# Supplementary Note: Mutational Analysis of a Nanobody Interface on a Bacterial Thioredoxin Domain-Containing Protein

The binder covers a surface made from one helix and the edge of a neighboring strand, with a loop between them. The target is a thioredoxin domain-containing protein from Bacteria, and the sequence used may be one domain of it. The patch is mixed: greasy side chains lie among polar ones, with acidic and basic groups within reach. The binder is a nanobody, a single antibody domain that contacts its target mainly through three loops, CDR1, CDR2 and CDR3.

Target sequence: MVRIDFFTKKDAEYSDYMRYIITNTLQEYGGEVTLNQIPENKATEEEISRYGIEVYPTIIVSGDNMDGFEKLEGMTRKADLINVMSMYDKK

Starting nanobody sequence: QVQLQESGGGLVQAGGSLRLSCAASERLSDLFAVGWFRQAPGREREFLAQIDWGDGGAYYAESVKDRTTISRDNAKNTVYLEMNNLNADDTGIYFCAAVKVNGRHPGNPWKYWGQGTQVTVSS

Structure prediction before any mutation:
């Protein structure tokens, strides 16, 4: 199952666009997804280090019981998000 | 459980404006997004705008962005939609909807909907 972790920071550029890309992509995707939002002030040092969070906002895509993740920074197109999600959409 | 209630619909003259309200039953900080949609007779529901409750950041459908504003009032736990320069094509039922954060979404993420409020634009 696909997991999306949306790392946010107050007033970060592109946040509104990337939030829309997430909602719009999930609406088209149709599959089950776990969606979490992690504000900068609630992100653990372990999460930041593990994913190499350097830019806000950042979308981390992963799968339950799967190794690895993909990181999307800055302006992410819907097609890019769908493509990454397909790597973790195993049934 | 999120309960949403729209208000502010009614009859509006062409060239006029609408201002709709969406009151939420839960703290908006538990929501990933709140959005506005509309449905004209015989058509599918159309996305208009969405807002992040935390910082008020908004995103608009291209077709309406030049005349539409989505906003919120934290103290009233309420989201607003304002649309100007109305015409007959804006007639329809307007819905607010929400996406919850930190959970599973078994398909369309817009799981919570208000009952809708009718807007009718007269010429």
């Amino acid at each position: 199952m696909v997991r999306i972790d949306f790392f946010t920071k107050k007033d970060a550029e592109y946040s509104d666009y990337m939030r829309y890309i997430i909602t719009n992509t999930l609406q088209e995707y149709g599959g089950e997804v776990t969606l979490n939002q992690i504000p900068e002030n609630k992100a653990t040092e372990e999460e930041i280090s593990r994913y190499g969070i350097e830019v806000y906002p950042t979308i981390i895509v992963s799968g339950d019981n799967m190794d690895g993740f993909e990181k999307l920074e800055g302006m992410t197109r819907k097609a890019d998000l769908i493509n990454v999600m397909s790597m973790y959409d195993k049934k | 459980q999120v309960q949403l209630q729209e208000s502010g619909g009614g009859l509006v003259q062409a060239g006029g404006s609408l201002r709709l309200s969406c009151a939420a039953s839960e703290r908006l900080s538990d929501l990933f997004a709140v959005g506005w949609f509309r449905q004209a007779p015989g058509r599918e529901r159309e996305f208009l705008a969405q807002i992040d409750w935390g910082d008020g950041g908004a995103y608009y459908a291209e077709s309406v962005k030049d005349r539409t504003t989505i906003s919120r009032d934290n103290a009233k736990n309420t989201v607003y939609l304002e649309m100007n320069n109305l015409n007959a094509d804006d007639t329809g039922i307007y819905f607010c909807a929400a996406v919850k954060v930190n959970g599973r979404h078994p398909g369309n993420p817009w799981k919570y909907w208000g009952q809708g409020t009718q807007v009718t634009v007269s010429s």

Residues are numbered sequentially along each chain, not by an antibody scheme. All structures and all effects on binding reported here are computed; none has been measured in an experiment.

On the target, the helix contributes D16, Y17, R19, Y20, I22, T23, L26 and Q27, and the strand contributes V33 to Q37. F6, M1 and the loop residues G30, G31 and E32 complete the patch. In the starting model, the binder's CDR1 residue F32 sits among F6, R19, I22, T23, L35 and Q37. From CDR2, D52 forms a salt bridge with R19, Q50 hydrogen-bonds to T23, and Y59 lies against Y17 and Y20. CDR3 runs along the target strand, where N102, G103 and H105 make backbone hydrogen bonds, while R104 forms a salt bridge with E32. This starting design is the first reference, and each variant is compared with the reference current at the time.

## 1. G57->A and G107->R

This variant combines G57->A in CDR2 with G107->R in CDR3, and the predicted effect is strongly negative. In the reference, binder G57 lies near target D16, and G107 lies near L26, G30 and G31, both with only slight contact. The variant's placement is too uncertain for its new contacts to be read. One plausible reason is that a long, charged arginine is hard to fit where glycine sits close to the target, but the two mutations are not separated here. The reference is unchanged.

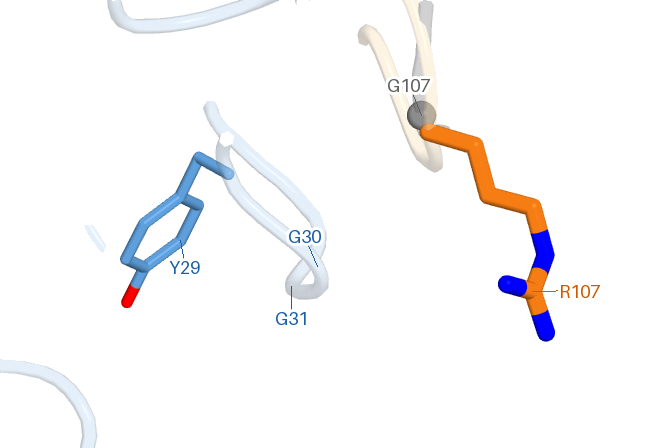
Close-up of G107->R with target residues Y29, G30 and G31; the old side chain is gray, the new one orange and the target's residues blue. In every panel, a dashed line is a polar contact in that particular model; a bond that most other predictions lack is treated as absent in the text.

## 2. G103->P

The single mutation G103->P, in the middle of CDR3, has a strongly negative predicted effect. Binder G103 pairs backbone to backbone with target L35, helping to hold the loop along the strand. With proline, the model gives no placement reliable enough to show whether that pairing survives. Proline's ring restricts the backbone, which may make the pairing hard to keep. The starting design remains the reference.

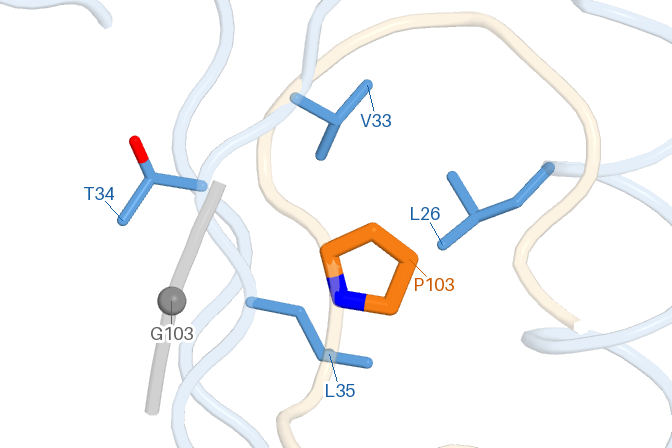
Close-up of G103->P, with the variant laid onto the earlier design's pose, and target residues L26, V33, T34 and L35.

## 3. H105->L and P109->I

Two CDR3 mutations, H105->L and P109->I, are made together, and the predicted effect is strongly positive. L105 keeps the backbone hydrogen bond to target V33 and the packing on L35 that H105 had. I109 still packs on L26 and Q27, and it adds contact with T23 and a hydrogen bond from its own backbone to Q27. Nearby, V101 now also touches N36, and N108 hydrogen-bonds to Q27.

Greasy side chains probably suit the nonpolar parts of this surface, although the pair does not show how much each mutation contributes. This variant becomes the reference, so L105 and I109 are carried forward.

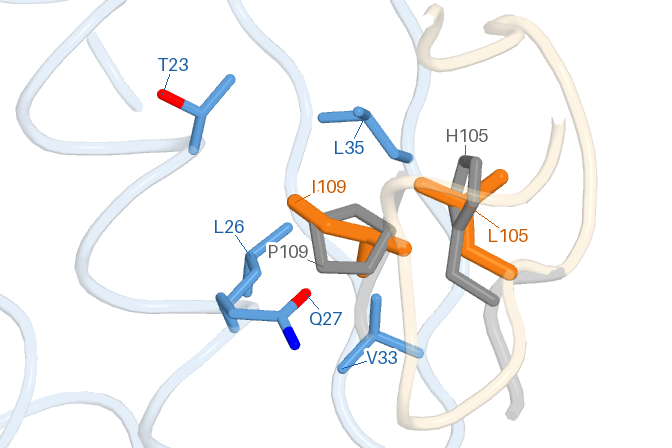
Close-up of H105->L and P109->I with target residues T23, L26, Q27, V33 and L35.

## 4. G103->N

Here G103 is changed again, this time by G103->N, and the predicted effect is strongly negative. The backbone pairing with target L35 is lost, leaving N103 with only light contact to V33, T34 and L35. The disturbance spreads: V101 no longer packs on Q37, the N102 side chain loses its hydrogen bond to the backbone of Q37, and N108 loses its bond to Q27. Q50 gains packing on T23, which does not make up for this in the prediction. Any side chain may be unwelcome where the loop runs so close to the strand. The reference stays as it was.

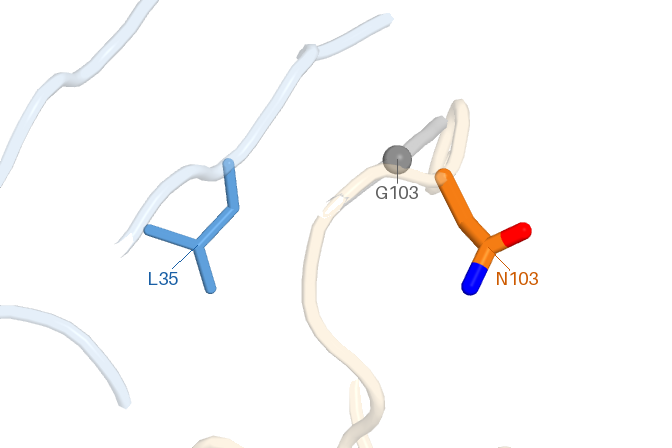
Close-up of G103->N with target residue L35.

## 5. A33->S and Y59->N

This variant joins A33->S in CDR1 to Y59->N in CDR2, with a strongly negative predicted effect. In the reference, A33 only grazes target T23, whereas Y59 packs on Y17 and Y20. Neither new residue is placed with enough confidence to list its contacts. Asparagine lacks tyrosine's aromatic ring, so weaker packing against the two target tyrosines is a reasonable suspicion, but A33->S could also contribute. Neither mutation is kept.

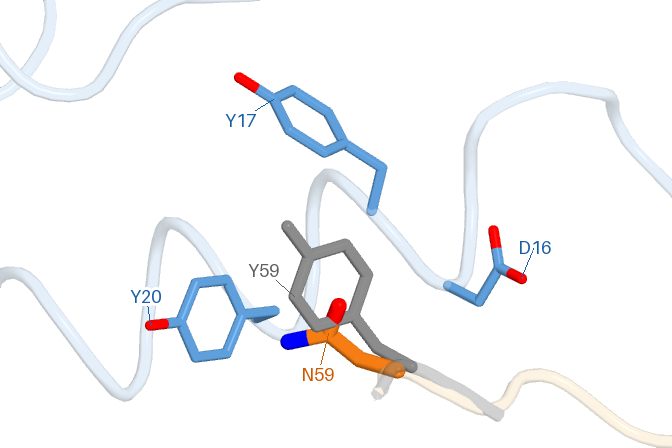
Close-up of Y59->N, with the variant laid onto the earlier design's pose, and target residues D16, Y17 and Y20.

## 6. L31->I and F32->Y

Neighboring CDR1 residues change together, L31->I and F32->Y, and the predicted effect is strongly negative. Residue 31 has no lasting contact with the target before or after. Y32 packs on the same six target residues as F32, but a side-chain hydrogen bond to the backbone of R19 replaces the one made by F32's backbone. Elsewhere, D55 gains a salt bridge with R19 and W110 loses its packing on Q27.

The added hydroxyl may be poorly suited to this largely greasy site, yet the contacts alone do not account for so large an effect. The reference keeps L31 and F32.

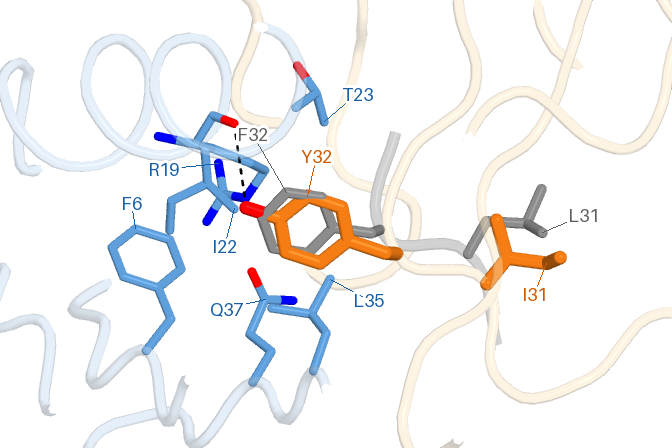
Close-up of F32->Y and L31->I with target residues F6, R19, I22, T23, L35 and Q37.

## 7. N102->S and N108->K

With N102->S and N108->K, both in CDR3, the predicted effect is strongly negative. Binder N102 pairs with the backbone of target L35, and its side chain hydrogen-bonds to the backbone of Q37. S102 does neither and only brushes L35 and N36. K108 loses the hydrogen bond that N108 makes to Q27, although W110 gains a backbone hydrogen bond to that same residue. Serine is shorter than asparagine and has no amide group, which may explain the loss at 102. The mutations come as a pair, so the blame cannot be divided, and neither is carried forward.

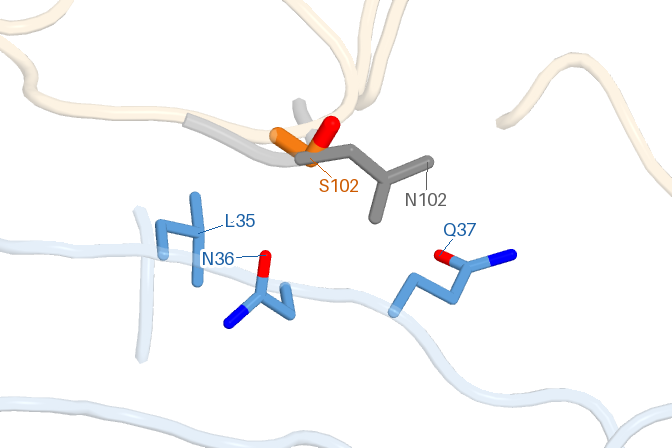
Close-up of N102->S with target residues L35, N36 and Q37.

## 8. K100->R and N108->Y

The next variant carries K100->R and N108->Y, again in CDR3, and the predicted effect is strongly negative. K100 makes only light contact with target L35, while N108 hydrogen-bonds to Q27. The model does not settle either replacement securely. Tyrosine is much larger than asparagine and lacks its amide, so it may not reproduce the bond to Q27; K100->R preserves the charge but cannot be cleared of a role. The reference is retained.

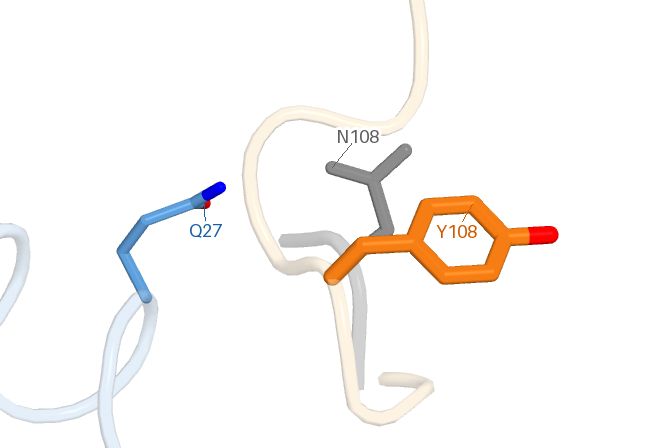
Close-up of N108->Y with target residue Q27.

## 9. G57->L

At CDR2 position 57, G57->L is tested alone, and the predicted effect is strongly negative. Glycine here makes slight contact with target D16. Leucine instead packs on S15, so the variant gains a contact and still fares far worse. A bulky, greasy side chain may be a poor fit beside these polar residues. G57 stays in the reference.

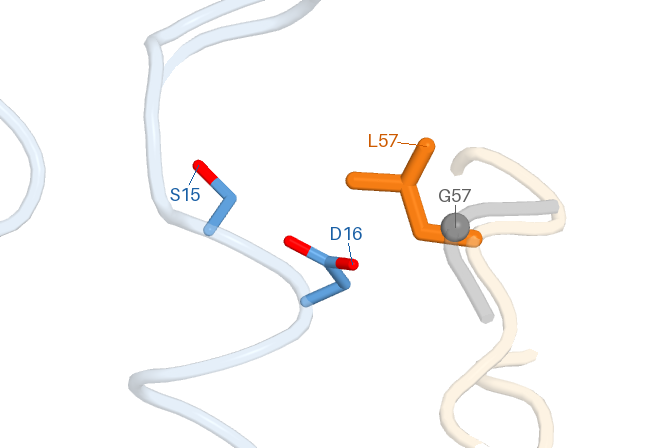
Close-up of G57->L with target residues S15 and D16.

## 10. N102->D

N102->D, made on its own, has a strongly negative predicted effect. The mutation replaces asparagine's amide with a negatively charged group of similar size. D102 has no lasting contact with the target: the backbone pairing with L35 and the side-chain bond to the backbone of Q37 both disappear, and V101 loses its packing on N36. Like serine, aspartate lacks the amide, which is a likely common factor. N102 is kept.

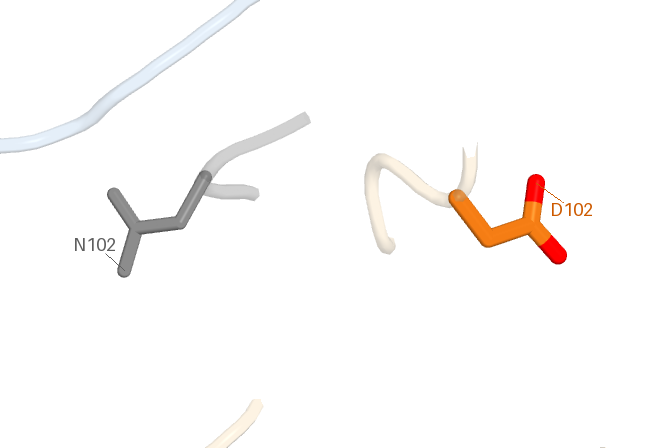
Close-up of N102->D, with the old binder laid onto the new pose; no target residue is close enough to be drawn.

## 11. A33->S and G107->E

A33->S returns, now paired with G107->E in CDR3, and the predicted effect is strongly negative. In the reference, A33 lightly touches target T23, and G107 is near L26, Q27, G30, G31 and E32. In the variant the binder takes up a different pose, and neither new residue keeps a contact with the target. A large charged side chain may be hard to accommodate at 107, whichever its sign, but A33->S is not ruled out as a cause. The reference does not change.

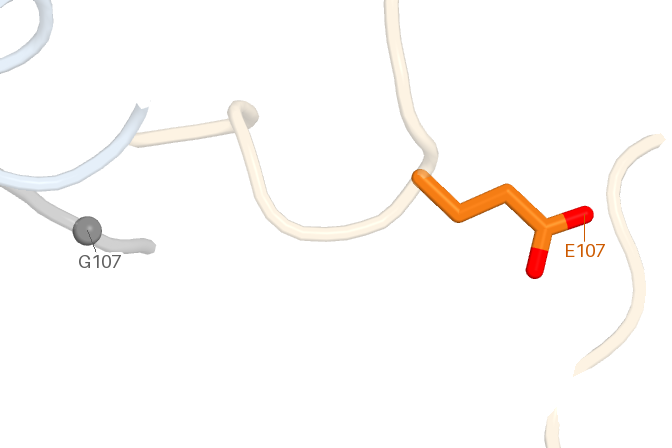
Close-up of G107->E, with the old binder laid onto the new pose; no target residue is close enough to be drawn.

## 12. F32->I

The CDR1 mutation F32->I is made alone and has a strongly negative predicted effect. F32 packs on target F6, R19, I22, T23, L35 and Q37, and its backbone hydrogen-bonds to R19. The position of I32 is not predicted with confidence, so its contacts cannot be compared. Isoleucine is greasy but has no aromatic ring, which suggests that greasiness alone is not enough here. F32 remains in the reference.

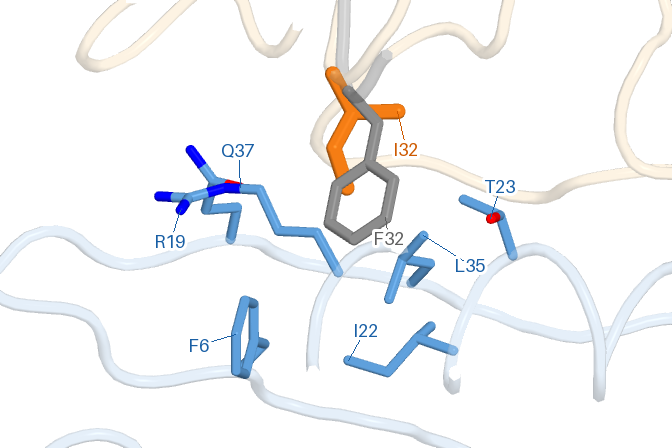
Close-up of F32->I with target residues F6, R19, I22, T23, L35 and Q37.

## 13. G54->A and K111->Q

G54->A in CDR2 and K111->Q at the end of CDR3 are combined, and the predicted effect is positive. Neither position has a lasting contact with the target before or after the change. The interface therefore offers no explanation, and the pair does not reveal which mutation matters. Both enter the reference, alongside L105 and I109.

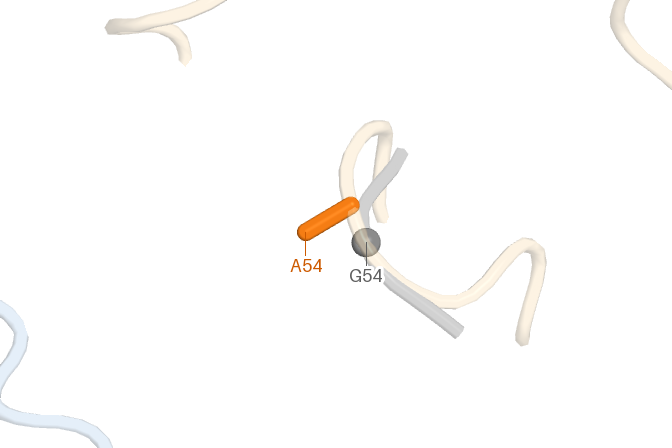
Close-up of G54->A; no target residue is close enough to be drawn.

## 14. D55->S and L105->R

This variant pairs D55->S in CDR2 with L105->R in CDR3, and the predicted effect is strongly negative. S55 makes only slight contact with target D16, where D55 had no lasting contact. R105 keeps the backbone hydrogen bond to V33 but loses leucine's packing on V33 and L35. Around it, V101 leaves L35, the N102 side chain loses its bond to the backbone of Q37, and G103 no longer pairs with L35. A charged side chain probably suits this greasy spot less well than leucine, though D55->S may also play a part. L105 and D55 stay.

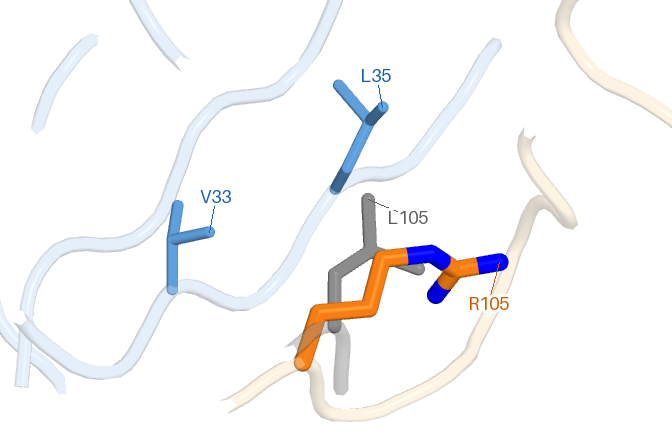
Close-up of L105->R with target residues V33 and L35.

## 15. Y59->V

Y59->V, a single CDR2 mutation, has a strongly negative predicted effect. Y59 packs on target D16, Y17 and Y20; V59 still reaches D16 and Y20 but loses Y17. R104 gains packing on E32, without rescuing the prediction. Valine is smaller and not aromatic, so it probably covers the target tyrosines less well. The reference keeps Y59.

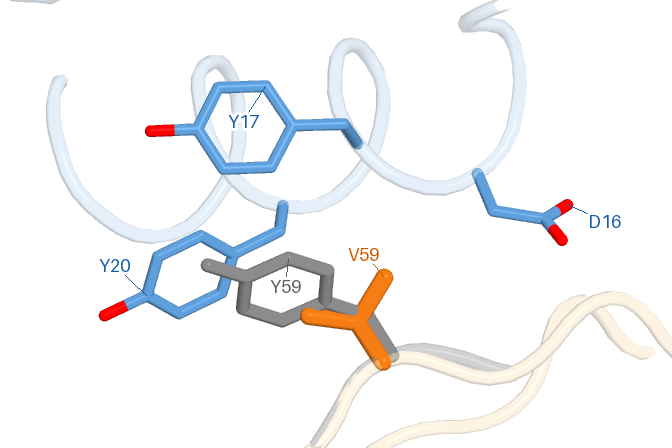
Close-up of Y59->V with target residues D16, Y17 and Y20.

## 16. L31->I

L31->I is now made without any change at F32, and the predicted effect is positive. L31 has no lasting target contact, while I31 lightly touches Q37. That small gain is a thin explanation for the result. The outcome does make F32->Y the likelier source of the earlier pair's trouble, although the reference has changed in between. I31 joins the reference.

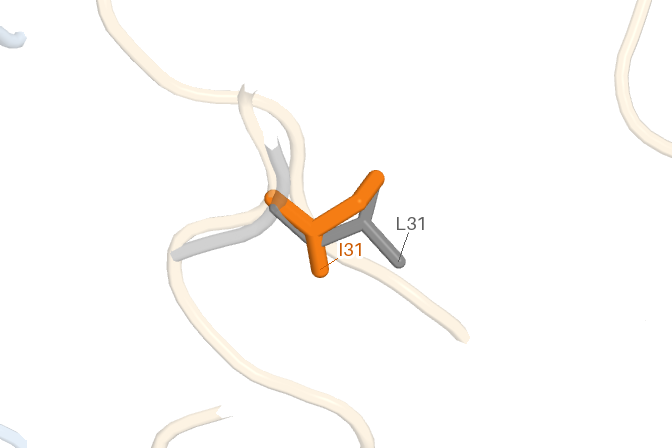
Close-up of L31->I; no target residue is close enough to be drawn.

## 17. I31->W

The same CDR1 position is then changed by I31->W, and the predicted effect is strongly negative. W31 loses the light touch on target Q37, while L105 gains packing on V33. Tryptophan's bulk may be difficult to place at this edge of the interface, but the contacts explain little of so large a drop. I31 is retained.

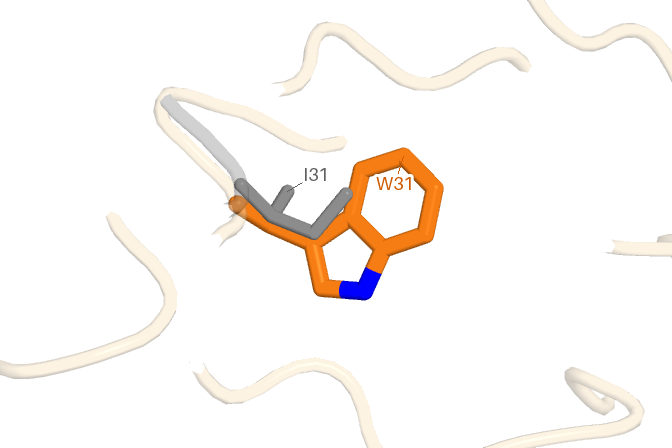
Close-up of I31->W; no target residue is close enough to be drawn.

## The overall best design

The best design is the reference left after the last variant. It differs from the start by L31->I, G54->A, H105->L, P109->I and K111->Q, and its predicted improvement over the start is large.

Final nanobody sequence: QVQLQESGGGLVQAGGSLRLSCAASERLSDIFAVGWFRQAPGREREFLAQIDWADGGAYYAESVKDRTTISRDNAKNTVYLEMNNLNADDTGIYFCAAVKVNGRLPGNIWQYWGQGTQVTVSS

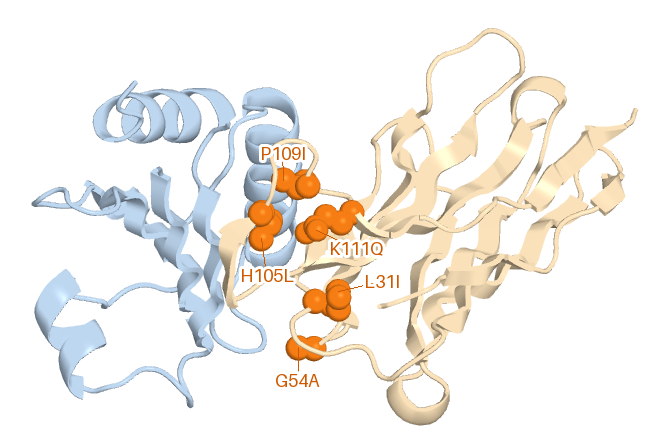
The whole final complex, with the target in pale blue, the binder in pale orange and the side chains that differ from the start as orange spheres.

## What this target wants from a binder

The predictions favor an aromatic, nonpolar residue at binder position 32, set among target F6, I22 and L35; phenylalanine serves, isoleucine does not, and tyrosine is doubtful because it was tested only in a pair. Position 59 favors tyrosine against target Y17 and Y20, and losing the ring is costly with valine and probably with asparagine.

Along the target strand, the predictions favor glycine at 103 and asparagine at 102, which together hold on to L35 and Q37. Greasy residues at 105 and 109 appear to suit V33, L35, T23 and L26, though their separate contributions are unresolved. N108, which bonds to Q27, is best left alone on present evidence, but both of its replacements were tested in pairs. D52 and R104, which form salt bridges with R19 and E32, were never varied, so their importance is inferred from contacts alone.

The predictions disfavor leucine at 57 and tryptophan at 31, and they advise caution with large charged residues at 107. Small changes at the margin can still help: isoleucine at 31 does so alone, and G54->A with K111->Q does so as a pair, for reasons the contacts do not show.